Mutations in a nanobody designed against UPF0102 protein A2110_02410

The target is A2110_02410, a bacterial protein of the UPF0102 family. The sequence used here may be a single domain of it.

Target sequence: MAKHNVTGAQGEEAAQQFLKRKRYRVLERNIRTRLAEIDLVCRSPRRDTLVFVEVRARTENNAGSPEESIGRAKRTRLVRAAEAYVALKNYTGMYRIDAVCIVFSPSGEILRINHYENITE

Starting nanobody (VHH) sequence: QVQLVESGGGLVQAGGSLRLSCAASGFTSGIRLMGWYRQAPGKEREFVAAINRRLDTTYYADSVKGRFTISRDNAKNTVYLQMNSLKPEDTAVYYCAVHVVAGGPGRKVYAYWGQGTQVTVSS

Folding the sequences together gives this model.
Amino acid sequence: MAKHNVTGAQGEEAAQQFLKRKRYRVLERNIRTRLAEIDLVCRSPRRDTLVFVEVRARTENNAGSPEESIGRAKRTRLVRAAEAYVALKNYTGMYRIDAVCIVFSPSGEILRINHYENITE
Amino acid sequence: QVQLVESGGGLVQAGGSLRLSCAASGFTSGIRLMGWYRQAPGKEREFVAAINRRLDTTYYADSVKGRFTISRDNAKNTVYLQMNSLKPEDTAVYYCAVHVVAGGPGRKVYAYWGQGTQVTVSS
């Protein structure tokens, strides 16, 4: 039974809808290659920046916040994934790495969504 | 304002080895990635390998993984590509490229390219 794992797919969908409401354009989802694992690749609302988005979602059960799961090791992995994408696509232009952190109630309601820009500075 | 000079290309028999070098000069302080791309006749330029300037992170295309090794010498701003077990399909012009990130709040990536070095693998 996989009842505790429902928030992963729900988190990514919620992040997409949230970012679309903020006028981000979602370009790619769930990139899982040998070179990179990236939850979302977006264009910023002004279309001038490529935005790599890490989605972290949790159910409210006091195992800590989703923000706490984005430590130094995770940030290094995110930088590597973005660099792999840049190299693979030969991308030039503006880019940054953001996080979207979501907390769900046990019934699946979104209790909060927070968007953090440029988390790997 | 980055200048790149490739060397090490040539003709080699299938199964053989070559080592490419690429030295960067000029404004090198912003280089984040150094890498290699290749273009065979009639094909689009494709990614081969890249290495992070500061971390021990390397990236390889699936077609070369296990046969090619990228490395760097930061003191010389030089990247190397060791190509082993060469196949005729590795025949291409190999281009060195660097990706430079400008500072400030929103990073901007620029790419600079060398003129390329021919690698020919005969069967």
């Amino acid at each position: 039974m996989a009842k505790h794992n429902v928030t992963g797919a729900q988190g990514e969908e919620a992040a997409q809808q949230f970012l679309k409401r903020k006028r981000y354009r979602v370009l790619e989802r769930n990139i899982r290659t040998r070179l990179a694992e990236i939850d979302l690749v977006c264009r910023s609302p002004r279309r001038d920046t490529l935005v790599f988005v890490e989605v972290r979602a949790r159910t409210e059960n006091n195992a800590g916040s989703p923000e706490e799961s984005i430590g130094r090791a995770k940030r290094t992995r995110l930088v590597r994934a973005a660099e792999a994408y840049v190299a693979l696509k030969n991308y030039t232009g503006m880019y940054r790495i953001d996080a979207v952190c979501i907390v769900f109630s046990p019934s699946g309601e979104i209790l909060r969504i927070n968007h953090y820009e440029n988390i790997t500075e | 304002q980055v200048q790149l000079v490739e060397s090490g290309g040539g003709l080699v028999q299938a199964g053989g080895s070559l080592r490419l070098s690429c030295a960067a000069s000029g404004f090198t302080s912003g280089i984040r990635l150094m890498g290699w791309y290749r273009q065979a006749p009639g094909k689009e330029r494709e990614f081969v390998a890249a290495i992070n300037r500061r971390l021990d992170t390397t990236y390889y295309a699936d077609s070369v993984k296990g046969r090619f090794t990228i490395s760097r010498d930061n003191a010389k701003n030089t990247v190397y590509l060791q190509m082993n077990s060469l196949k005729p399909e590795d025949t291409a012009v190999y281009y060195c490229a660097v990706h430079v990130v400008a500072g400030g709040p929103g990073r901007k990536v620029y790419a600079y390219w060398g003129q390329g070095t021919q690698v020919t693998v005969s069967s």

The site comprises a helical surface running from target Thr76 to Leu88, a strand formed by Met94, Tyr95 and Arg96, and loop residues including Arg34, Leu35, Asn90 to Gly93, Asn118, Thr120 and Glu121. Numbering is sequential along each chain and follows no antibody scheme.

All complexes described here are computer models, and the binding outcomes are predicted from them rather than measured. Each design carries one nanobody mutation and is compared with the parent sequence, the best design up to that point.

1. Y59R, in CDR2, is predicted to destabilize the complex severely. The parent's Tyr59 rests against target Leu35 and Ala84 and hydrogen-bonds to the backbone of Arg80. With arginine, the nanobody cannot be placed reliably on the target. A flexible, charged chain is probably a poor substitute for a ring on this partly nonpolar patch, especially near target Arg80.

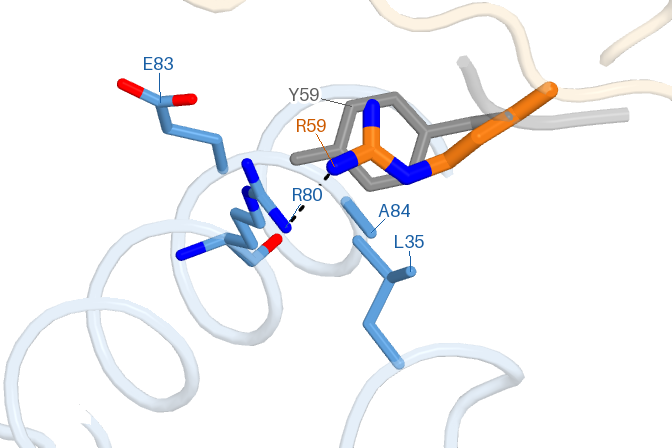
Y59R with target Leu35, Arg80, Glu83 and Ala84, showing the old side chain in gray, the new one in orange and target residues in blue. Only one of the repeated predictions is pictured each time, with dashes for its possible hydrogen bonds; the discussion ignores those that don't recur across predictions.

2. Y59N, at the same position, is predicted to destabilize the complex. Again the model settles on no dependable binding arrangement. Asparagine can form hydrogen bonds but lacks tyrosine's reach and broad face, so both substitutions suggest that the ring's contact with target Leu35 and Ala84 matters. Tyr59 stays.

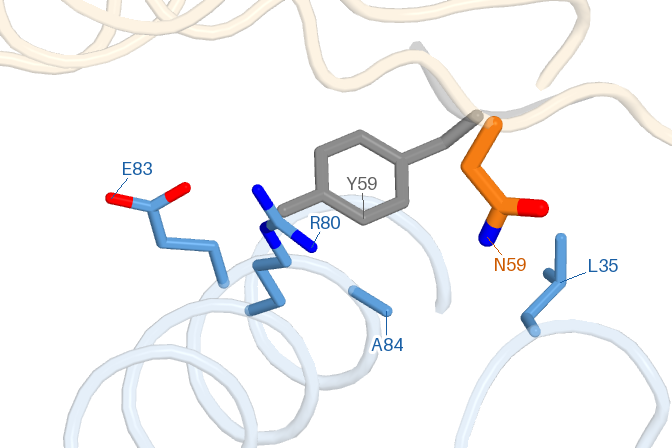
Y59N, laid onto the parent's pose, with target Leu35, Arg80, Glu83 and Ala84.

3. With L33F in CDR1, the prediction is a less stable complex. Nanobody Leu33 lies against Glu83 of the target helix, whereas the position of the phenylalanine variant is too uncertain to assign contacts. The larger, rigid ring may not fit the space that leucine occupies.

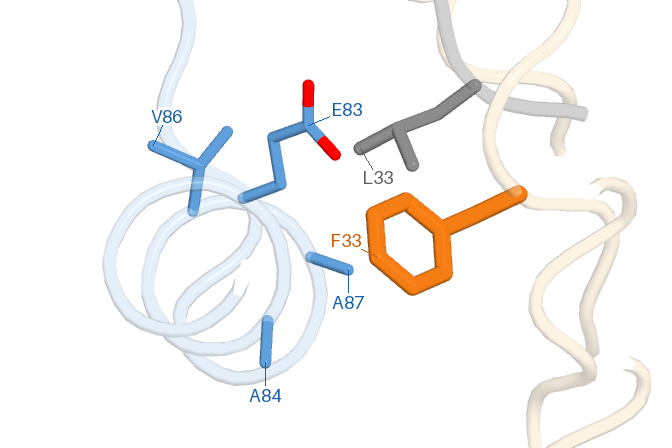
L33F with target Glu83, Ala84, Val86 and Ala87.

4. Y110F, in CDR3, leaves predicted stability essentially unchanged. Both rings only graze target Thr92, so the tyrosine hydroxyl appears to contribute little. The parent sequence keeps Tyr110.

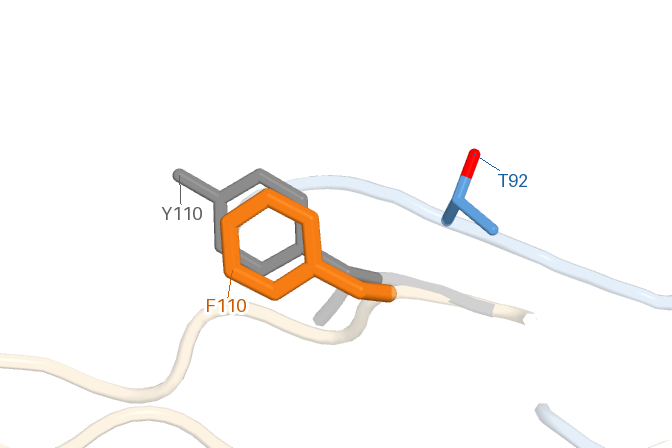
Y110F with target Thr92.

5. A111V, also in CDR3, is predicted to destabilize the complex. Nanobody Ala111 makes only marginal contact with target Asn90 and Thr92, and the valine variant has no well-defined placement. These light contacts do not explain the loss, although a branched side chain could crowd the target loop or shift the base of CDR3.

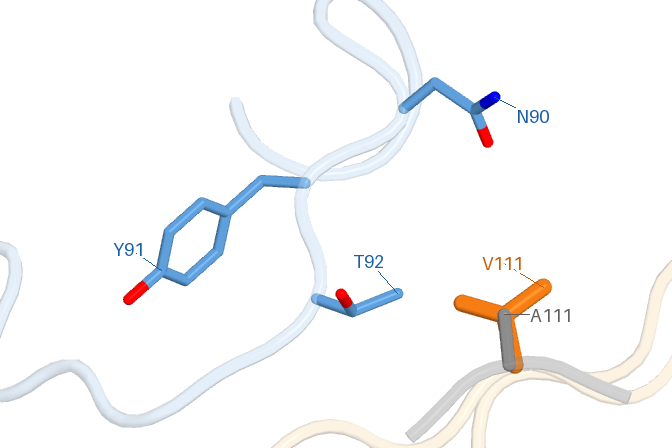
A111V with target Asn90, Tyr91 and Thr92.

6. Destabilization is predicted for H99Y, near the start of CDR3. Nanobody His99 sits against target Val86 and hydrogen-bonds to Asn90 at the end of the helix. Tyrosine yields no trustworthy model of the bound state, perhaps because its longer, rigid side chain is hard to accommodate there.

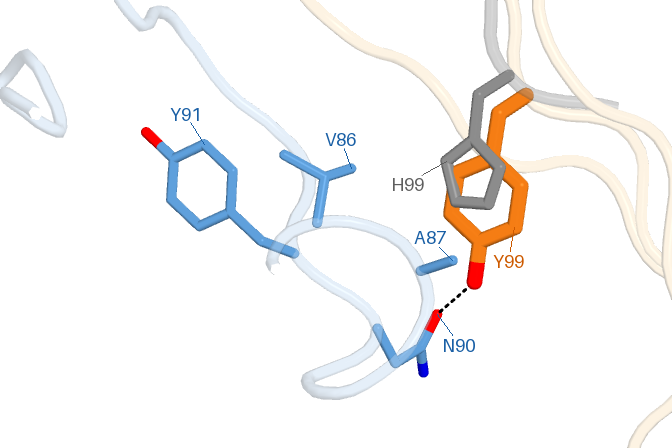
H99Y with target Val86, Ala87, Asn90 and Tyr91.

7. N52S, in CDR2, is predicted to stabilize the complex. Asparagine and serine both hydrogen-bond to target Glu83, so the gain does not come from a new partner. A compact hydroxyl may meet the carboxylate with better geometry or less crowding than an amide does. Ser52 enters the parent sequence.

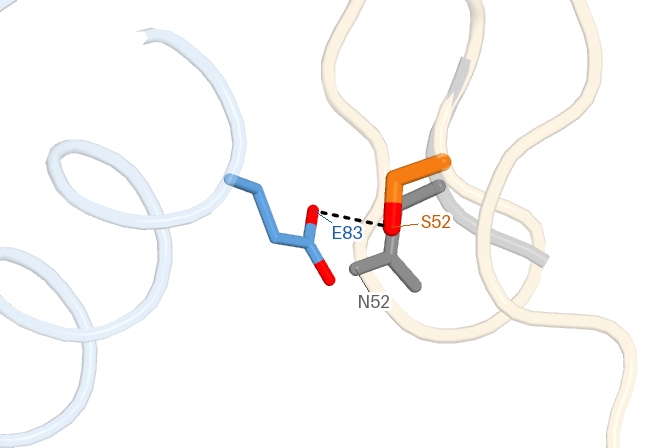
N52S with target Glu83.

8. L55R, also in CDR2, is predicted to make the complex less stable. Nanobody Leu55 lies across target Val79 and Arg80, but arginine holds no lasting contact with the target, and nanobody Tyr59 also loses its packing against Arg80. Leucine probably suits the valine and the aliphatic stem of Arg80, whereas a second positive charge may be repelled.

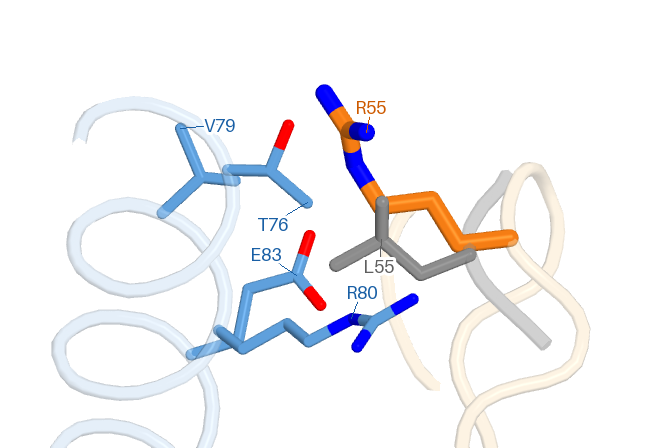
L55R with target Thr76, Val79, Arg80 and Glu83.

9. For R107L, in CDR3, the models predict a more stable complex. Nanobody Arg107 bonds to target Tyr95 and Glu121 in the starting design, but in the current parent it only brushes these residues, Gly93 and Met94. Leucine forms a backbone-to-backbone hydrogen bond with Tyr95 and nestles against Tyr95 and Glu121. A shorter, nonpolar side chain may help seat CDR3 along the target strand. Leu107 is carried forward.

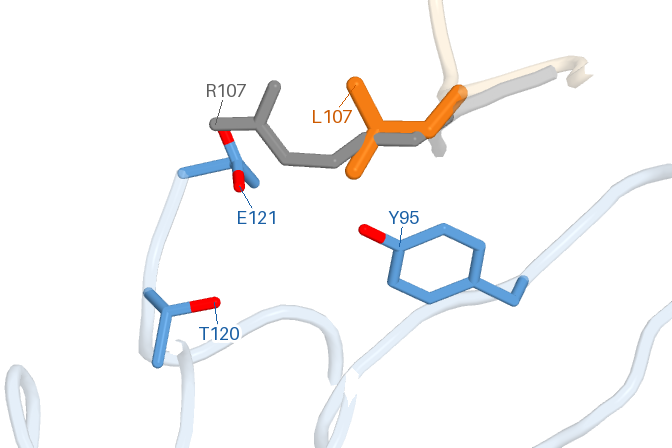
R107L with target Tyr95, Thr120 and Glu121.

10. G106A, at the neighboring CDR3 position, is predicted to stabilize the complex. Glycine makes faint contact with target Met94 alone, while alanine lightly touches Thr49, Met94, Tyr95 and Arg96. The backbone of nanobody Pro105 also gains a hydrogen bond to target Asn118. The methyl group may fill a little space while restricting the loop's flexibility. Ala106 joins the parent sequence.

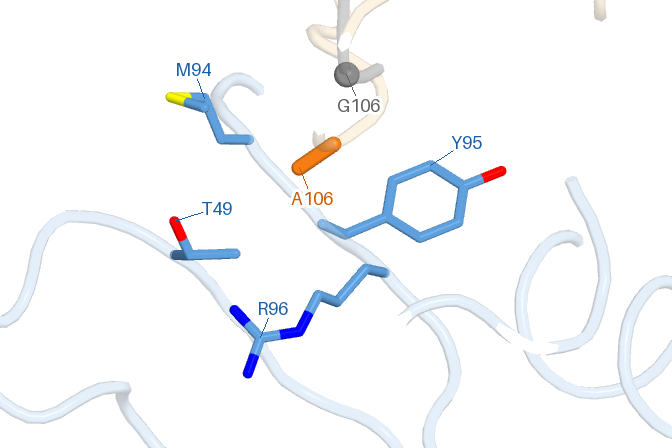
G106A with target Thr49, Met94, Tyr95 and Arg96.

11. D56G, in CDR2, is predicted to destabilize the complex strongly. Neither aspartate nor glycine stays in contact with the target. Elsewhere, nanobody Thr57 gains a hydrogen bond to target Arg80, while nanobody Arg32 loses its packing against Glu83. These shifts do not clearly account for so large an effect. Asp56 may support the shape of CDR2, which glycine would loosen.

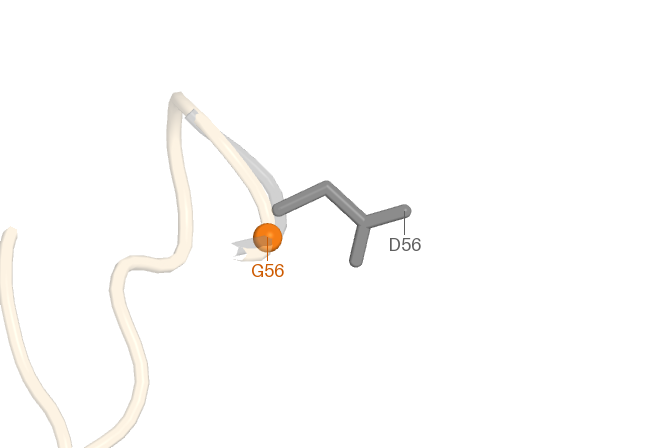
D56G, with no target residue close enough to be drawn.

12. Stabilization is predicted for G103P, in CDR3. Position 103 has no persistent target contact before or after the mutation, but nanobody Ala106 now sits firmly against target Met94 and Arg96. Proline restricts the backbone and may hold the loop in a shape that fits the strand. The parent sequence now carries N52S/G103P/G106A/R107L.

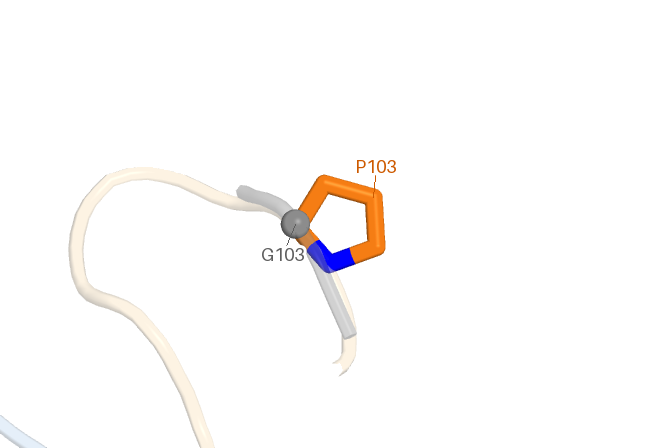
G103P, with no target residue close enough to be drawn.

13. L107F, in CDR3, brings a large predicted destabilization. Like leucine, phenylalanine keeps the backbone hydrogen bond with target Tyr95 and lies against Tyr95 and Glu121. The losses occur elsewhere: nanobody Arg32 gives up its salt bridge to target Glu83, and Ala106 its close contact with target Arg96. The ring may keep its local contacts at the cost of displacing other parts of the nanobody.

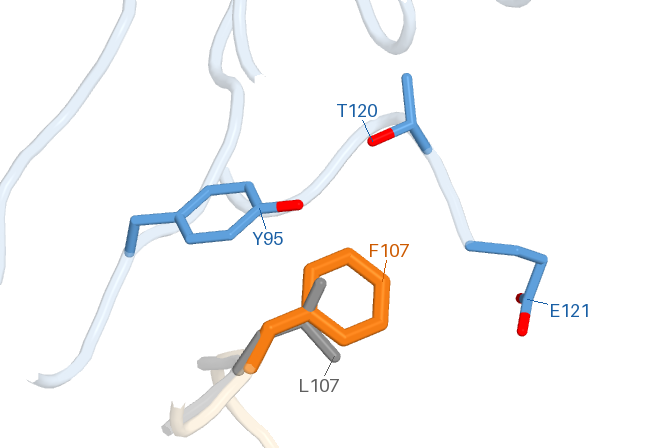
L107F with target Tyr95, Thr120 and Glu121.

14. H99K, in CDR3, is predicted to be roughly neutral. In this parent, His99 only skims target Val86, Ala87, Asn90 and Tyr91, whereas lysine leans on Asn90 and hydrogen-bonds to it. The firmer contact brings no clear benefit. A flexible chain may adapt where tyrosine's ring could not, though that mutation was tested in an earlier parent. His99 stays.

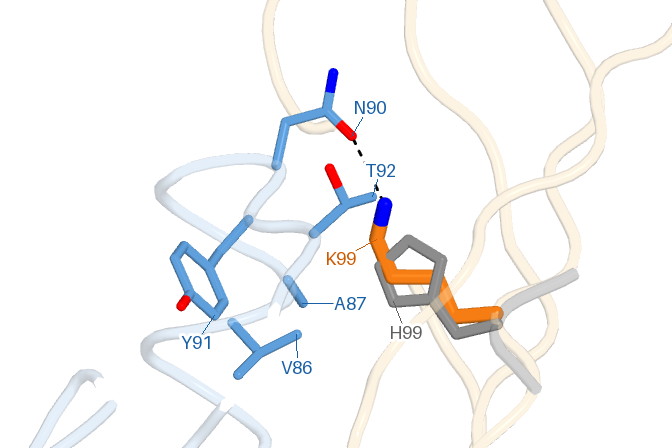
H99K with target Val86, Ala87, Asn90, Tyr91 and Thr92.

15. L107Y, in CDR3, is predicted to destabilize the complex substantially. Tyrosine retains the backbone bond to target Tyr95 and the contact with Glu121, and adds a hydrogen bond to Glu121, but its packing against Tyr95 is gone. Nanobody Arg32 loses its salt bridge and Leu33 its contact with target Glu83, while nanobody Arg54 loses its hydrogen bond to the target Thr120 backbone. As with phenylalanine, aromatic bulk appears to disturb the wider interface.

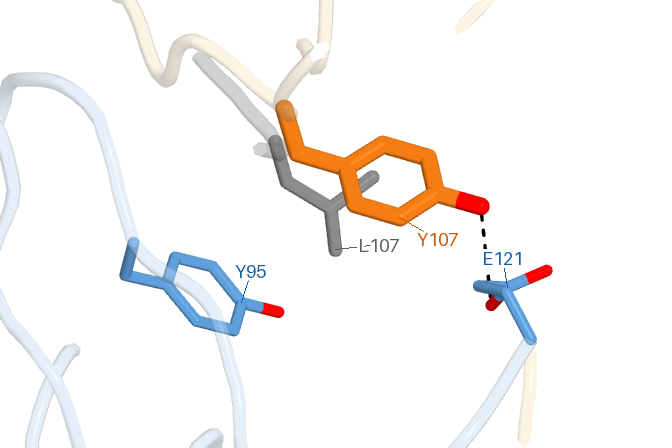
L107Y with target Tyr95 and Glu121.

16. Y110F, tested again in the current parent, once more has no appreciable effect on predicted stability. Either ring makes only glancing contact with target Thr92, so the hydroxyl still seems dispensable. The mutation is not adopted.

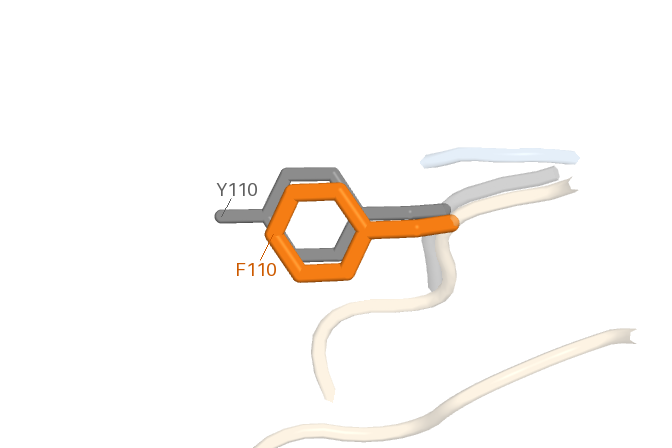
Y110F in the current parent, with no target residue close enough to be drawn.

17. With A106L, in CDR3, the complex is predicted to lose stability. Leucine contacts target Met94 and Arg96 just as alanine does, but nanobody Val109 no longer rests on target Thr92. Since alanine also outperforms glycine, this position seems to suit a small side chain, with a larger one nudging the loop out of place.

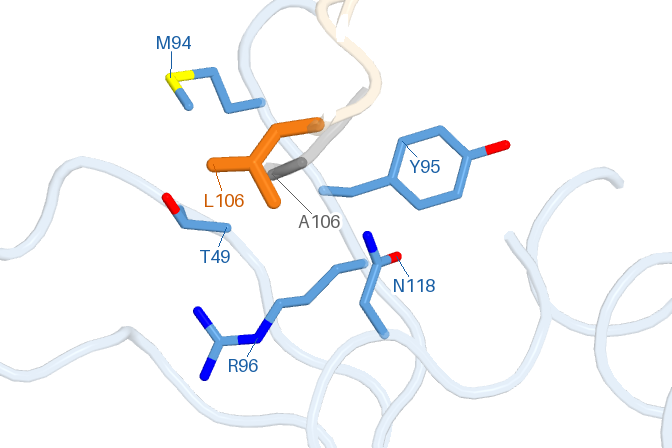
A106L with target Thr49, Met94, Tyr95, Arg96 and Asn118.

18. R32N, in CDR1, is predicted to destabilize the complex. Nanobody Arg32 lies along target Glu83 and forms a salt bridge with it, whereas asparagine offers only a hydrogen bond. Nanobody Arg54 also loses its bond to the target Thr120 backbone, and Ala106 and Val109 lose their packing against target Arg96 and Thr92, respectively. The long, charged side chain probably helps position the nanobody as a whole.

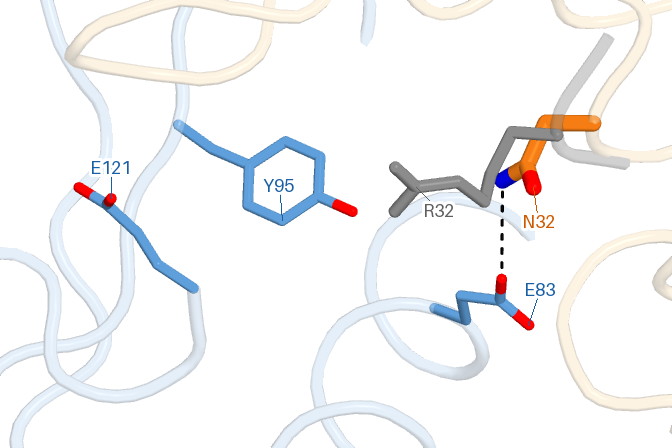
R32N with target Glu83, Tyr95 and Glu121.

The best design overall is N52S/G103P/G106A/R107L, from design 12. It is predicted to form a far more stable complex than the starting nanobody, with moderate confidence in the modeled interface.

Final nanobody sequence: QVQLVESGGGLVQAGGSLRLSCAASGFTSGIRLMGWYRQAPGKEREFVAAISRRLDTTYYADSVKGRFTISRDNAKNTVYLQMNSLKPEDTAVYYCAVHVVAPGPALKVYAYWGQGTQVTVSS

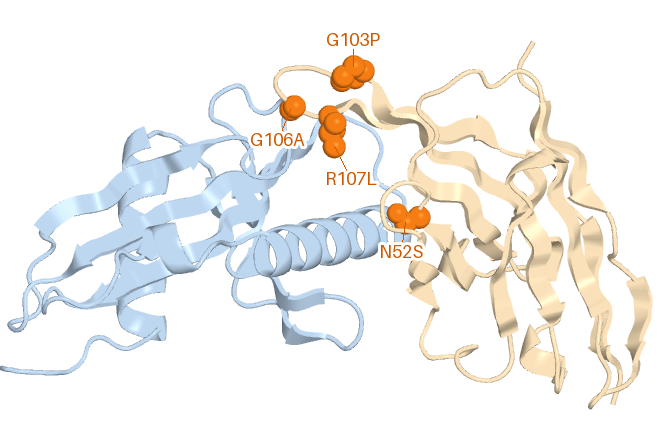
The final complex, with the target in pale blue, the nanobody in pale orange and the side chains that differ from the start as orange spheres.

On the target helix, the predictions favor a cluster of side chains around Glu83: a positive charge at nanobody position 32, leucine at 33, a small hydrogen-bond donor at 52 and tyrosine at 59, which also covers target Arg80 and Ala84. A nonpolar residue at nanobody position 55 suits target Val79 and Arg80. The final model also uses positions that were not varied. Nanobody Tyr37, Phe47 and Trp113 cover target Ala87, Leu88 and Asn90, while nanobody Arg54 and Asp62 form salt bridges with target Glu121 and Arg34, respectively.

Along the target strand, the predictions favor backbone hydrogen bonds from nanobody positions 107 and 109 to target Tyr95 and Gly93, supported by modest nonpolar side chains: alanine at 106 against Met94 and Arg96, and leucine at 107 against Tyr95 and Glu121. Proline at nanobody position 103 and aspartate at 56 are preferred to glycine despite making no steady contact, probably because they shape their loops. Position 99 tolerates lysine, and position 110 phenylalanine, without gain.

The predictions disfavor arginine at nanobody positions 55 and 59 near target Arg80, asparagine at 32 or 59, aromatic rings at 33 and 107, tyrosine at 99, and added bulk at 106 and 111. Overall, they favor side chains that let the nanobody engage the helix and the strand together, rather than ones that keep or add a local contact while loosening the rest.